# Side-chain replacements in a minibinder against a RapZ C-terminal domain-containing protein

The target was a RapZ C-terminal domain-containing protein from Streptomyces.

Target sequence: MTSDLMGSQSPHALIQTVITSYGDGHHDAPRGDALRVDTRPLRNPPEDPAMRDRMLHSTGLDPEVRAYVLSSPGAERLIDRSTRRALALLGQARAGRRVDLHVVCGGGRHRSVAVAEEVAERLRAAGYGVETEHPHITRPILRWHPLLTEHELAALRLLARGWHHLEVAKELSVRPETAGRLLYRVQIHLHARTLYEAVAQGCALGIIDPAPPGYPDRRSTPPAP

Starting minibinder sequence: SSLKNPEVYVLSAKVAEEEADKTIKKIFKKTGSDKLTEEDIEEVIDAVIEKLKEKVGEEFVKFLELLIRKGLHQDLEPYL

Folding the sequences together gives this model.
């Protein structure tokens, strides 16, 4: 049975929450409006002598590190409170506007990463589109030229022609959820909170053109396919 | 032309966000609801279009109106 027949896709395949972990010790906090979640009171794996050597080469994405962090005193209360606050805001949010969370610890590799992933799982279980970002977790920084993969650029070009995100999914022969993640990555790379802002930023950077040259009025002179 | 000026696109996104937020607030206060009808969504979009004409310019809006309307509509759909 296909997802179309079962109605299993979310009301829209867009990302409604971005949860960003970070380390305050890097003096490079994420910008923008977000709920702040402070994980610094939780157990810090590098400071635990029994765990330190193993944890220095791991991150909060590692199941053992995640379990260690999440078993900290107060972790469940923190996660539950943060999830409930996010759900309340998501219930009130305007369409297309994200409700973001910034999750802090000292280094941005263990505690904040583990908590961000757990909150993300709970919000996904409640039916929301959620992505996590871990800018201080040693991942590569190449995300400009090519800021966008070929698929991401293709998706942005279709949006720039006025296509709905579900039409983008169909044109690219991907599931709506996959198109949602493509557009989320486009929004991240272009620092855009809505799809219109993503198109506007793409135009400003010169990586897309929302109209073909010489054909400004589609009704009079439709472009050839 | 304005279509080649990067700053115009950035301004358009800022103006659109600010005017949409303002108009949605007015509608929610009037209706007491956190949902928008299709008519409400069109009211928000119309308000944004008029503000864009004022702040960004009629040439920009004339060329891009279909794009702007469709983009805003899909950004607002979850309020339905």
């Amino acid at each position: 049975m296909t997802s179309d027949l079962m109605g299993s896709q979310s009301p829209h395949a867009l990302i409604q929450t971005v949860i960003t972990s970070y380390g305050d010790g890097h003096h490079d906090a994420p910008r923008g409006d977000a709920l702040r979640v402070d994980t610094r009171p939780l157990r810090n794996p590098p400071e635990d002598p029994a765990m330190r050597d193993r944890m220095l080469h791991s991150t909060g994405l590692d199941p053992e590190v995640r379990a260690y962090v999440l078993s900290s005193p107060g972790a469940e209360r923190l996660i539950d409170r943060s999830t409930r606050r996010a759900l309340a805001l998501l219930g009130q949010a305007r369409a297309g506007r994200r409700v973001d969370l910034h999750v802090v610890c000292g280094g941005g590799r263990h505690r904040s990463v583990a908590v961000a992933e757990e909150v993300a799982e709970r919000l996904r279980a409640a039916g929301y589109g959620v992505e996590t970002e871990h800018p201080h977790i040693t991942r590569p920084i190449l995300r400009w030229h090519p800021l966008l993969t070929e698929h991401e650029l293709a998706a942005l070009r279709l949006l720039a022609r006025g296509w709905h995100h579900l039409e983008v999914a169909k044109e690219l022969s991907v599931r709506p959820e996959t198109a949602g993640r493509l557009l989320y990555r486009v929004q991240i790379h272009l620092h855009a909170r809505t799809l219109y802002e993503a198109v506007a930023q793409g135009c400003a950077l010169g990586i897309i053109d929302p109209a073909p040259p010489g054909y400004p009025d589609r009704r009079s002179t439709p472009p050839a396919p | 032309s304005s279509l080649k000026n990067p700053e115009v696109y950035v301004l358009s996104a800022k103006v659109a966000e600010e005017e949409a937020d303002k108009t949605i607030k007015k509608i929610f206060k009037k209706t007491g609801s956190d949902k928008l009808t299709e008519e409400d969504i069109e009211e928000v979009i119309d308000a944004v279009i008029e503000k864009l004409k004022e702040k960004v310019g009629e040439e920009f809006v004339k060329f891009l109106e279909l794009l702007i309307r469709k983009g805003l509509h899909q950004d607002l759909e979850p309020y339905l």

Every binding outcome here was computed from the interface of a predicted structure, and nothing was measured.

## p.Tyr9Val

The p.Tyr9Val variant ranked far worse than the starting design. In binder helix 1, Tyr9 had lain against target Ala200, Cys203 and Ala204, whereas valine gave no reliable model of the complex. Valine was probably too short to cover this patch of small side chains.

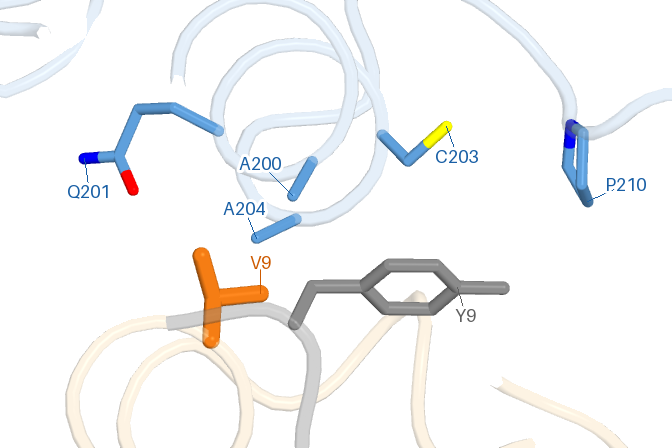
The p.Tyr9Val site, with the old side chain gray, the new one orange, and target Ala200, Gln201, Cys203, Ala204 and Pro210 blue. Here and below, any dashes link polar atoms that lie close in one sampled model; the text goes by what most predictions agree on, which may be fewer bonds.

## p.Ala13Ile

The replacement p.Ala13Ile was predicted to destabilize the starting complex greatly. Binder Ala13, one turn further along helix 1, had touched target Glu197, and with isoleucine the binder could not be placed confidently. The helices may approach too closely here to admit a branched side chain.

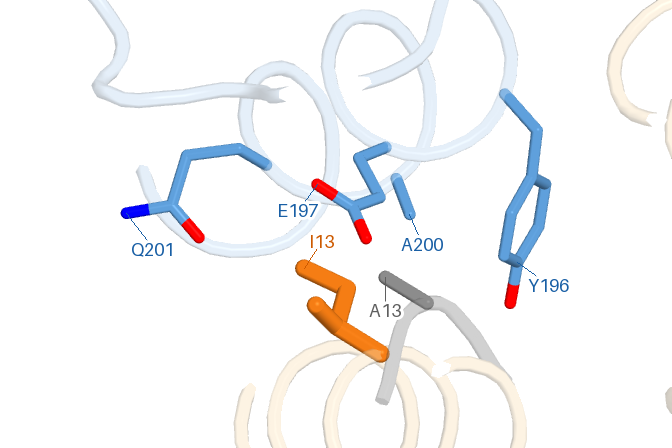
The p.Ala13Ile site with target Tyr196, Glu197, Ala200 and Gln201.

## p.Asp75Asn and p.Pro78Gln

With p.Asp75Asn and p.Pro78Gln in helix 3, predicted binding was much weaker than at the start. Binder Asp75 had rested against target Thr194 and Leu195 and hydrogen-bonded to the backbone of Leu195 and Tyr196, while binder Pro78 had no consistent partner. No dependable pose emerged. A carboxylate accepts hydrogen bonds from backbone NH groups better than a neutral amide does, which could explain the loss, although neither replacement was tested alone.

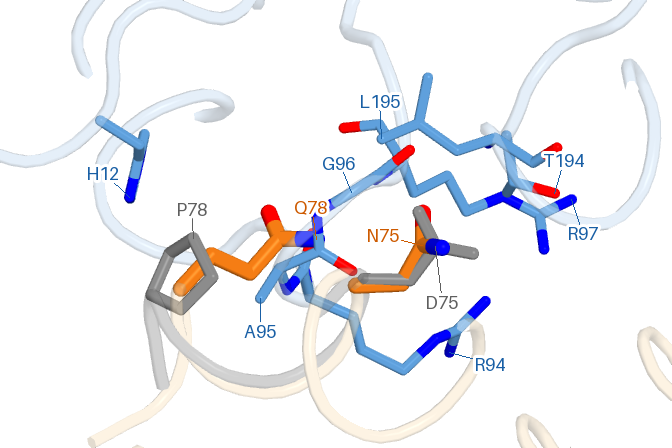
The p.Asp75Asn and p.Pro78Gln variant laid onto the earlier pose, with target residues including Arg94, Arg97, Thr194 and Leu195.

## p.Glu17Leu and p.Phe63Arg

The variant combining p.Glu17Leu and p.Phe63Arg ranked better than the start and became the current lead. In binder helix 1, Glu17 had formed a salt bridge with target Arg193 but also sat near the negative charge of target Glu197. Leucine kept contact with Arg193 without carrying a charge. In binder helix 3, Phe63 had touched target Ala211, whereas arginine found no regular partner. Relief of charge repulsion may have helped, but the pose also shifted, and neither replacement can take sole credit.

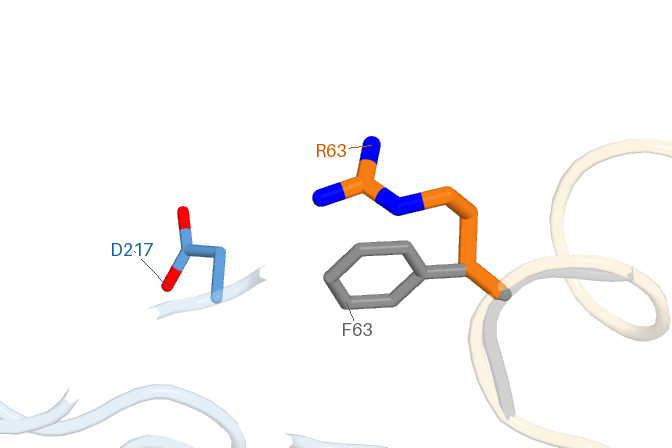
The p.Phe63Arg site with target Asp217, the old binder laid onto the new pose.

## p.Lys70Tyr

The p.Lys70Tyr variant was predicted to bind worse than the current lead. Lys70, in binder helix 3, had lain against Gly162 in a target loop. Tyrosine met target His165 instead, and the binder adopted a different pose. A flexible chain may follow this loop more easily than a rigid ring.

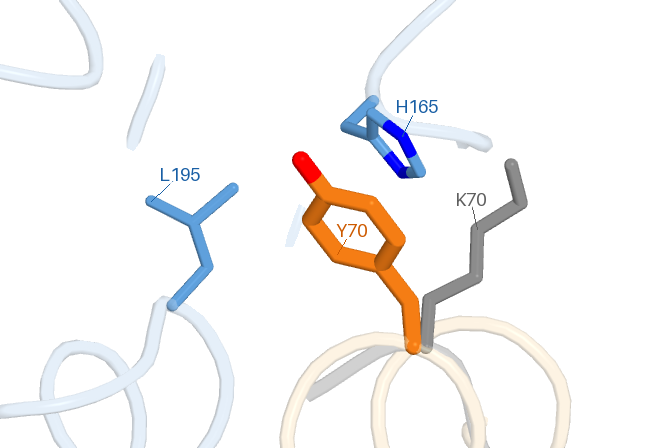
The p.Lys70Tyr site with target His165 and Leu195, the old binder laid onto the new pose.

## p.Tyr9Phe and p.Ala16Lys

Together, p.Tyr9Phe and p.Ala16Lys were computed to be highly unfavorable. In helix 1 of the current lead, Tyr9 covered target Ala200, Cys203 and Pro210, and binder Ala16 touched target Tyr196. The variant had no trustworthy docking arrangement. Phenylalanine kept the ring but dropped the hydroxyl, while lysine put length and charge where a methyl group had fitted. Either could have been responsible.

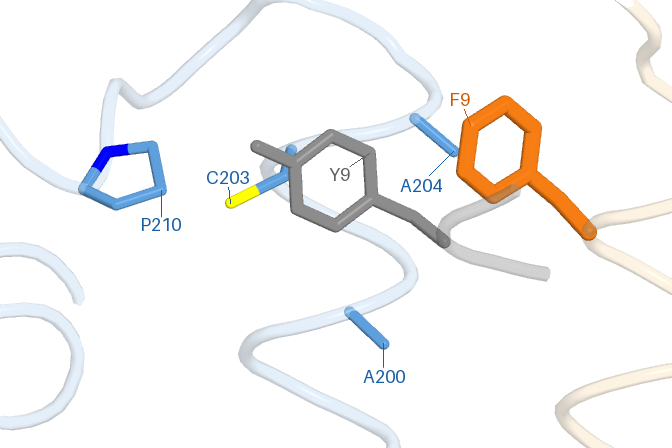
The p.Tyr9Phe site laid onto the earlier pose, with target Ala200, Cys203, Ala204 and Pro210.

## p.Arg63Gln

Predicted binding was essentially unchanged by p.Arg63Gln, and the current lead kept its arginine. Neither side chain at this helix 3 position engaged the target consistently, suggesting that the positive charge introduced earlier mattered little.

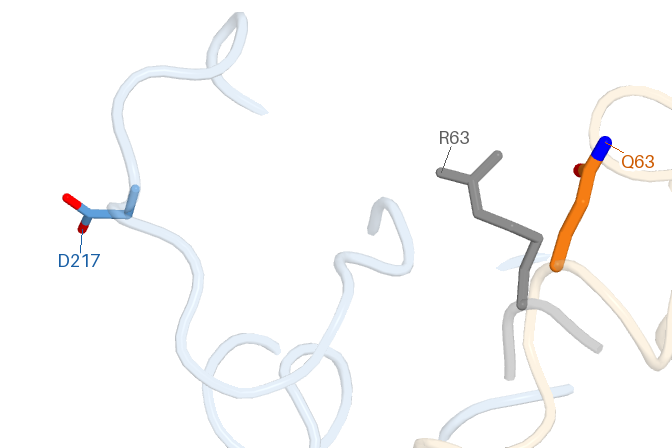
The p.Arg63Gln site with target Asp217.

## p.Pro6Ile

With p.Pro6Ile, the design ranked far worse than the current lead. Pro6, early in binder helix 1, had sat against target Ala204, and the isoleucine variant yielded no convincing pose. Proline is compact and suits the beginning of a helix, so both fit and backbone shape may have suffered.

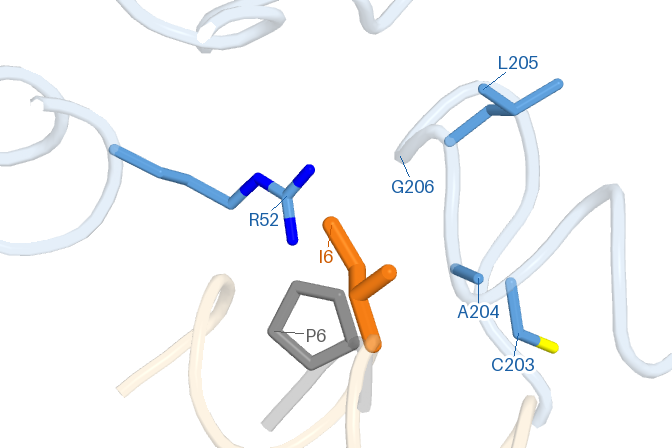
The p.Pro6Ile variant laid onto the earlier pose, with target Arg52, Cys203, Ala204, Leu205 and Gly206.

## p.Leu17Ile

The replacement p.Leu17Ile was predicted to stabilize the complex and was carried into the current lead. Leucine at this helix 1 position had touched target Arg193, and isoleucine reached target Glu197 as well. Since these side chains are isomers, shape is the likely explanation: branching nearer the backbone may fit better against the carbon stems of the two charged target residues.

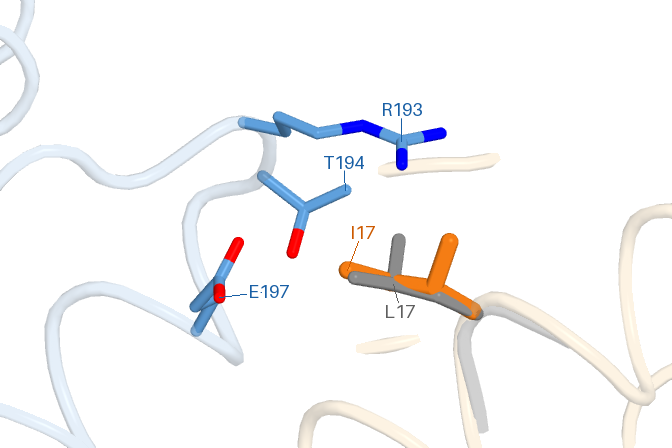
The p.Leu17Ile site with target Arg193, Thr194 and Glu197.

## p.Ile17Gln and p.Ala20Ser

Combining p.Ile17Gln and p.Ala20Ser in helix 1 made predicted binding weaker. Where binder Ile17 had nestled against target Arg193 and Glu197, glutamine only grazed Arg193 and Thr194, and the pose moved. Binder position 20 had no persistent contact before or after. Lost nonpolar packing at position 17 is a plausible cause, although serine could also have made the helix less stable.

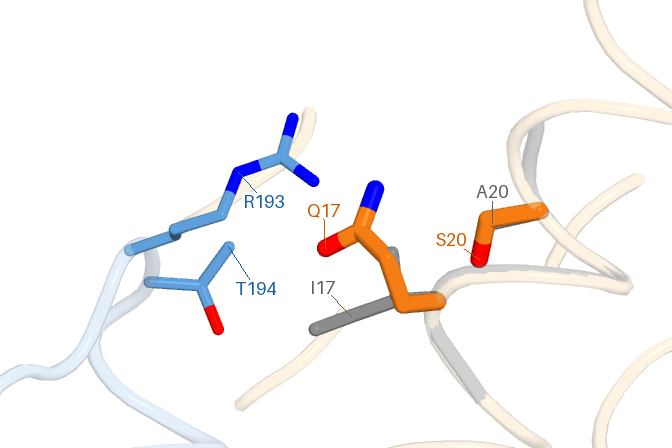
The p.Ile17Gln and p.Ala20Ser sites with target Arg193 and Thr194, the old binder laid onto the new pose.

## p.Glu77Asp

The p.Glu77Asp variant was predicted to bind far worse than the current lead. Glu77, in binder helix 3, had hydrogen-bonded to target His164, which aspartate hardly reached. Binder Leu64 also lost its contact with target Pro210. Aspartate has the same charge but is one methylene shorter, so reach appeared to matter here.

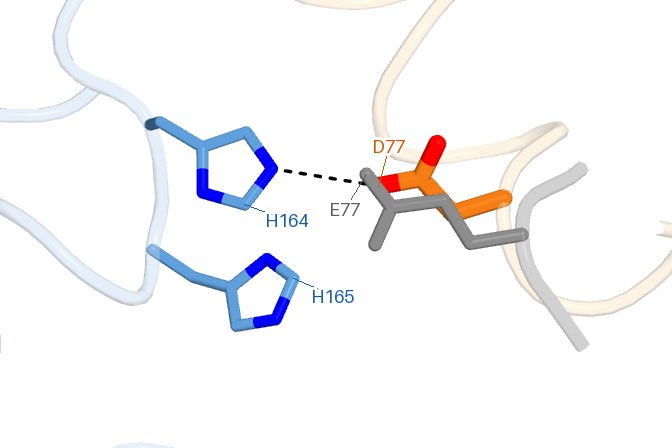
The p.Glu77Asp site with target His164 and His165.

## p.Leu67Gln and p.Glu77Arg

The helix 3 pair p.Leu67Gln and p.Glu77Arg was predicted to destabilize the complex severely. Binder Leu67 had made a nonpolar contact with target Ala160, and binder Glu77 had bonded to target His164. The variant's placement on the target was uncertain. Added polarity at position 67, reversed charge at position 77, or both could account for this.

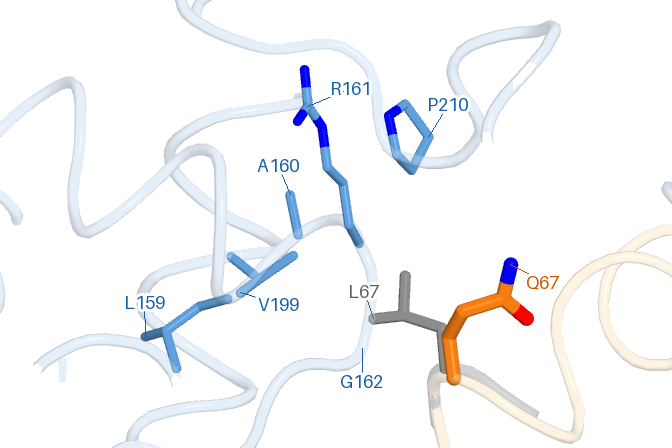
The p.Leu67Gln site laid onto the earlier pose, with target residues including Leu159, Ala160, Arg161 and Val199.

## p.Asp21Glu and p.Glu77Asp

A variant carrying p.Asp21Glu and p.Glu77Asp ranked far worse than the current lead. Position 21, in binder helix 1, made no lasting target contact with either acid, and binder Asp77 again merely brushed target His164 in place of the hydrogen bond. Because p.Glu77Asp alone had caused a large drop, it was probably sufficient here too.

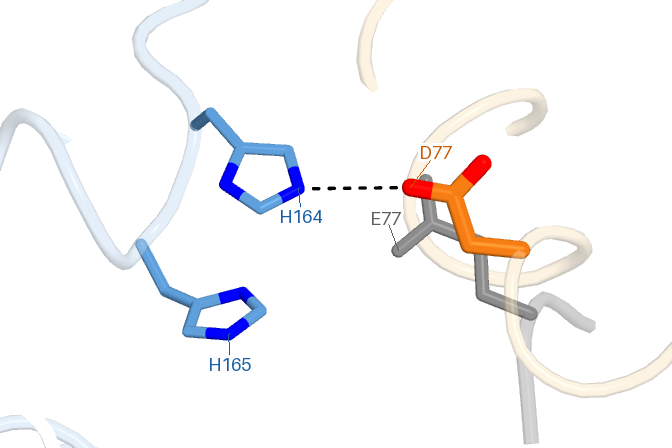
The p.Glu77Asp site in the paired variant, with target His164 and His165.

## p.Gly71Val

The replacement p.Gly71Val was computed to be favorable and joined the current lead. Gly71, in binder helix 3, had made no stable contact, whereas valine settled against target Leu159, Leu195 and Tyr196. The pose shifted, and binder Ser12 and Leu72 gained packing contacts with target Tyr196. Valine likely filled a hydrophobic space that glycine had left empty, and it may also have steadied the helix.

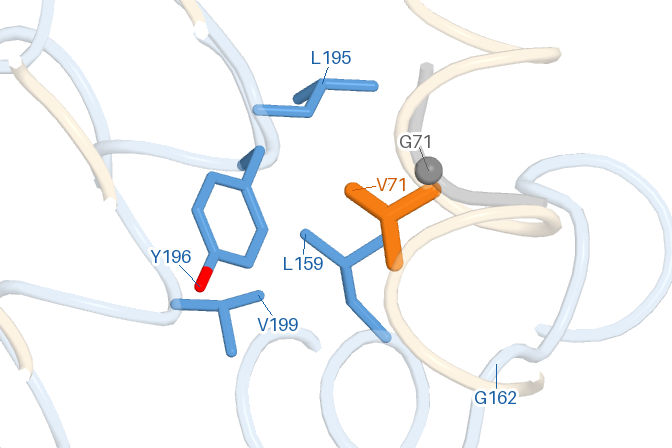
The p.Gly71Val site with target Leu159, Gly162, Leu195, Tyr196 and Val199.

## p.Lys4Phe

The p.Lys4Phe variant ranked about level with the current lead and was not kept. Position 4 lay in a binder loop, where neither lysine nor phenylalanine held a contact with the target. An added hydrophobic ring apparently offered little without a surface to rest on.

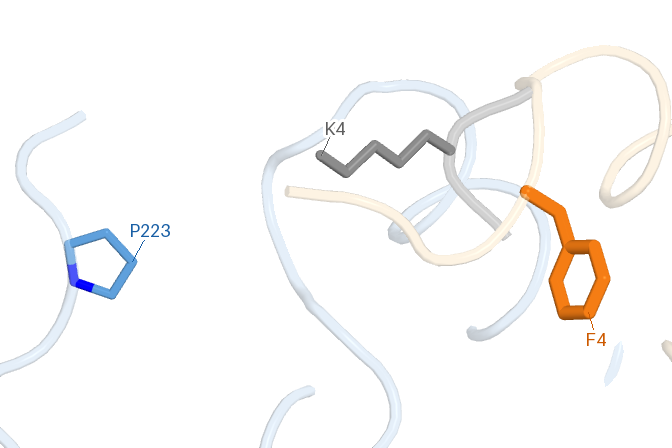
The p.Lys4Phe site with target Pro223.

## p.Ile68Leu

The replacement p.Ile68Leu was computed to be roughly neutral, so isoleucine stayed. Both isomers touched target Tyr196 from binder helix 3, although binder Leu72 lost its own contact with that residue. Position 68 seemed to tolerate either branching pattern.

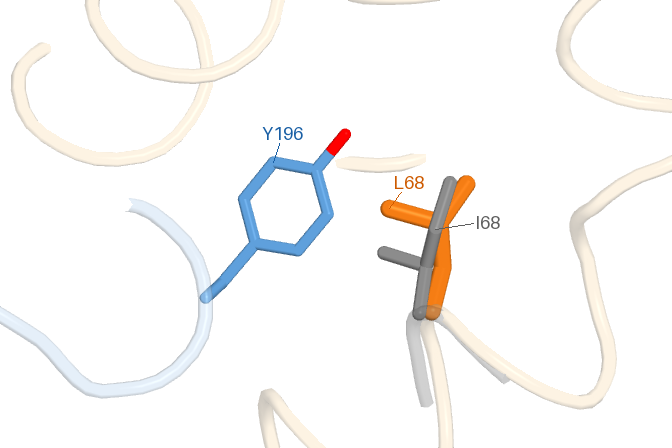
The p.Ile68Leu site with target Tyr196.

## p.Ile17Pro

With p.Ile17Pro, predicted binding was far weaker than for the current lead. Binder Ile17 had by then been touching target Arg193, Thr194 and Glu197, and proline left no credible model of the complex. Proline lacks the backbone NH needed within a helix, so it probably distorted helix 1 as well as removing the packing side chain.

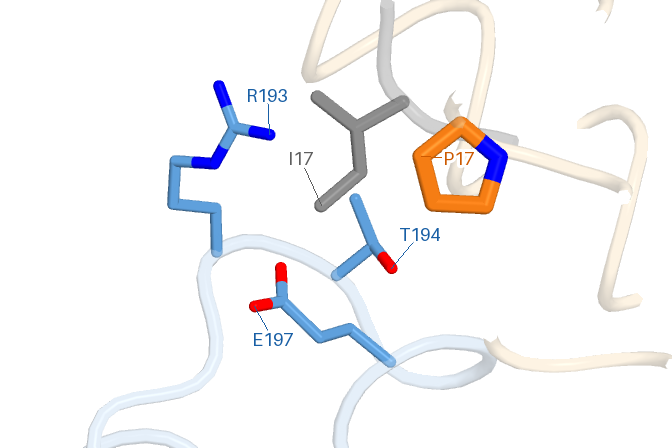
The p.Ile17Pro site with target Arg193, Thr194 and Glu197.

## The design with p.Glu17Ile, p.Phe63Arg and p.Gly71Val

The best design overall carried p.Glu17Ile (reached through leucine), p.Phe63Arg and p.Gly71Val. It ranked far better than the start, and its interface was predicted with confidence.

Final sequence: SSLKNPEVYVLSAKVAIEEADKTIKKIFKKTGSDKLTEEDIEEVIDAVIEKLKEKVGEEFVKRLELLIRKVLHQDLEPYL

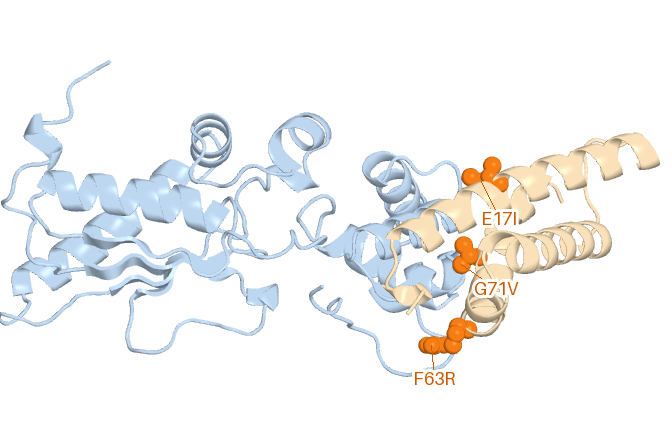
The whole final complex, with the target pale blue, the binder pale orange and the side chains that differ from the start as orange spheres.

## What this target wants from a binder

The predictions favored a binder whose helices 1 and 3 closed around target Tyr196, using binder Ser12, Ala16, Ile68, Val71 and Leu72. The clearest gains came from branched nonpolar side chains: binder Val71 against target Leu159, Leu195 and Tyr196, and binder Ile17 against target Arg193 and Glu197.

Elsewhere on binder helix 1, they favored a compact Pro6, an aromatic Tyr9 over target Ala200 and Cys203, and a small Ala13. On binder helix 3, they preferred lysine to tyrosine at position 70, and a Glu77 long enough to bond to target His164. Keeping the binder's small Ala16, nonpolar Leu67 and backbone-bonding Asp75 also looked prudent, though that evidence came only from paired replacements.

The predictions argued against shrinking binder Tyr9, enlarging Ala13, shortening Glu77, or placing proline, and perhaps a polar side chain, at position 17. Single replacements that neither made nor lost a target contact, as at binder positions 4 and 63, made little difference.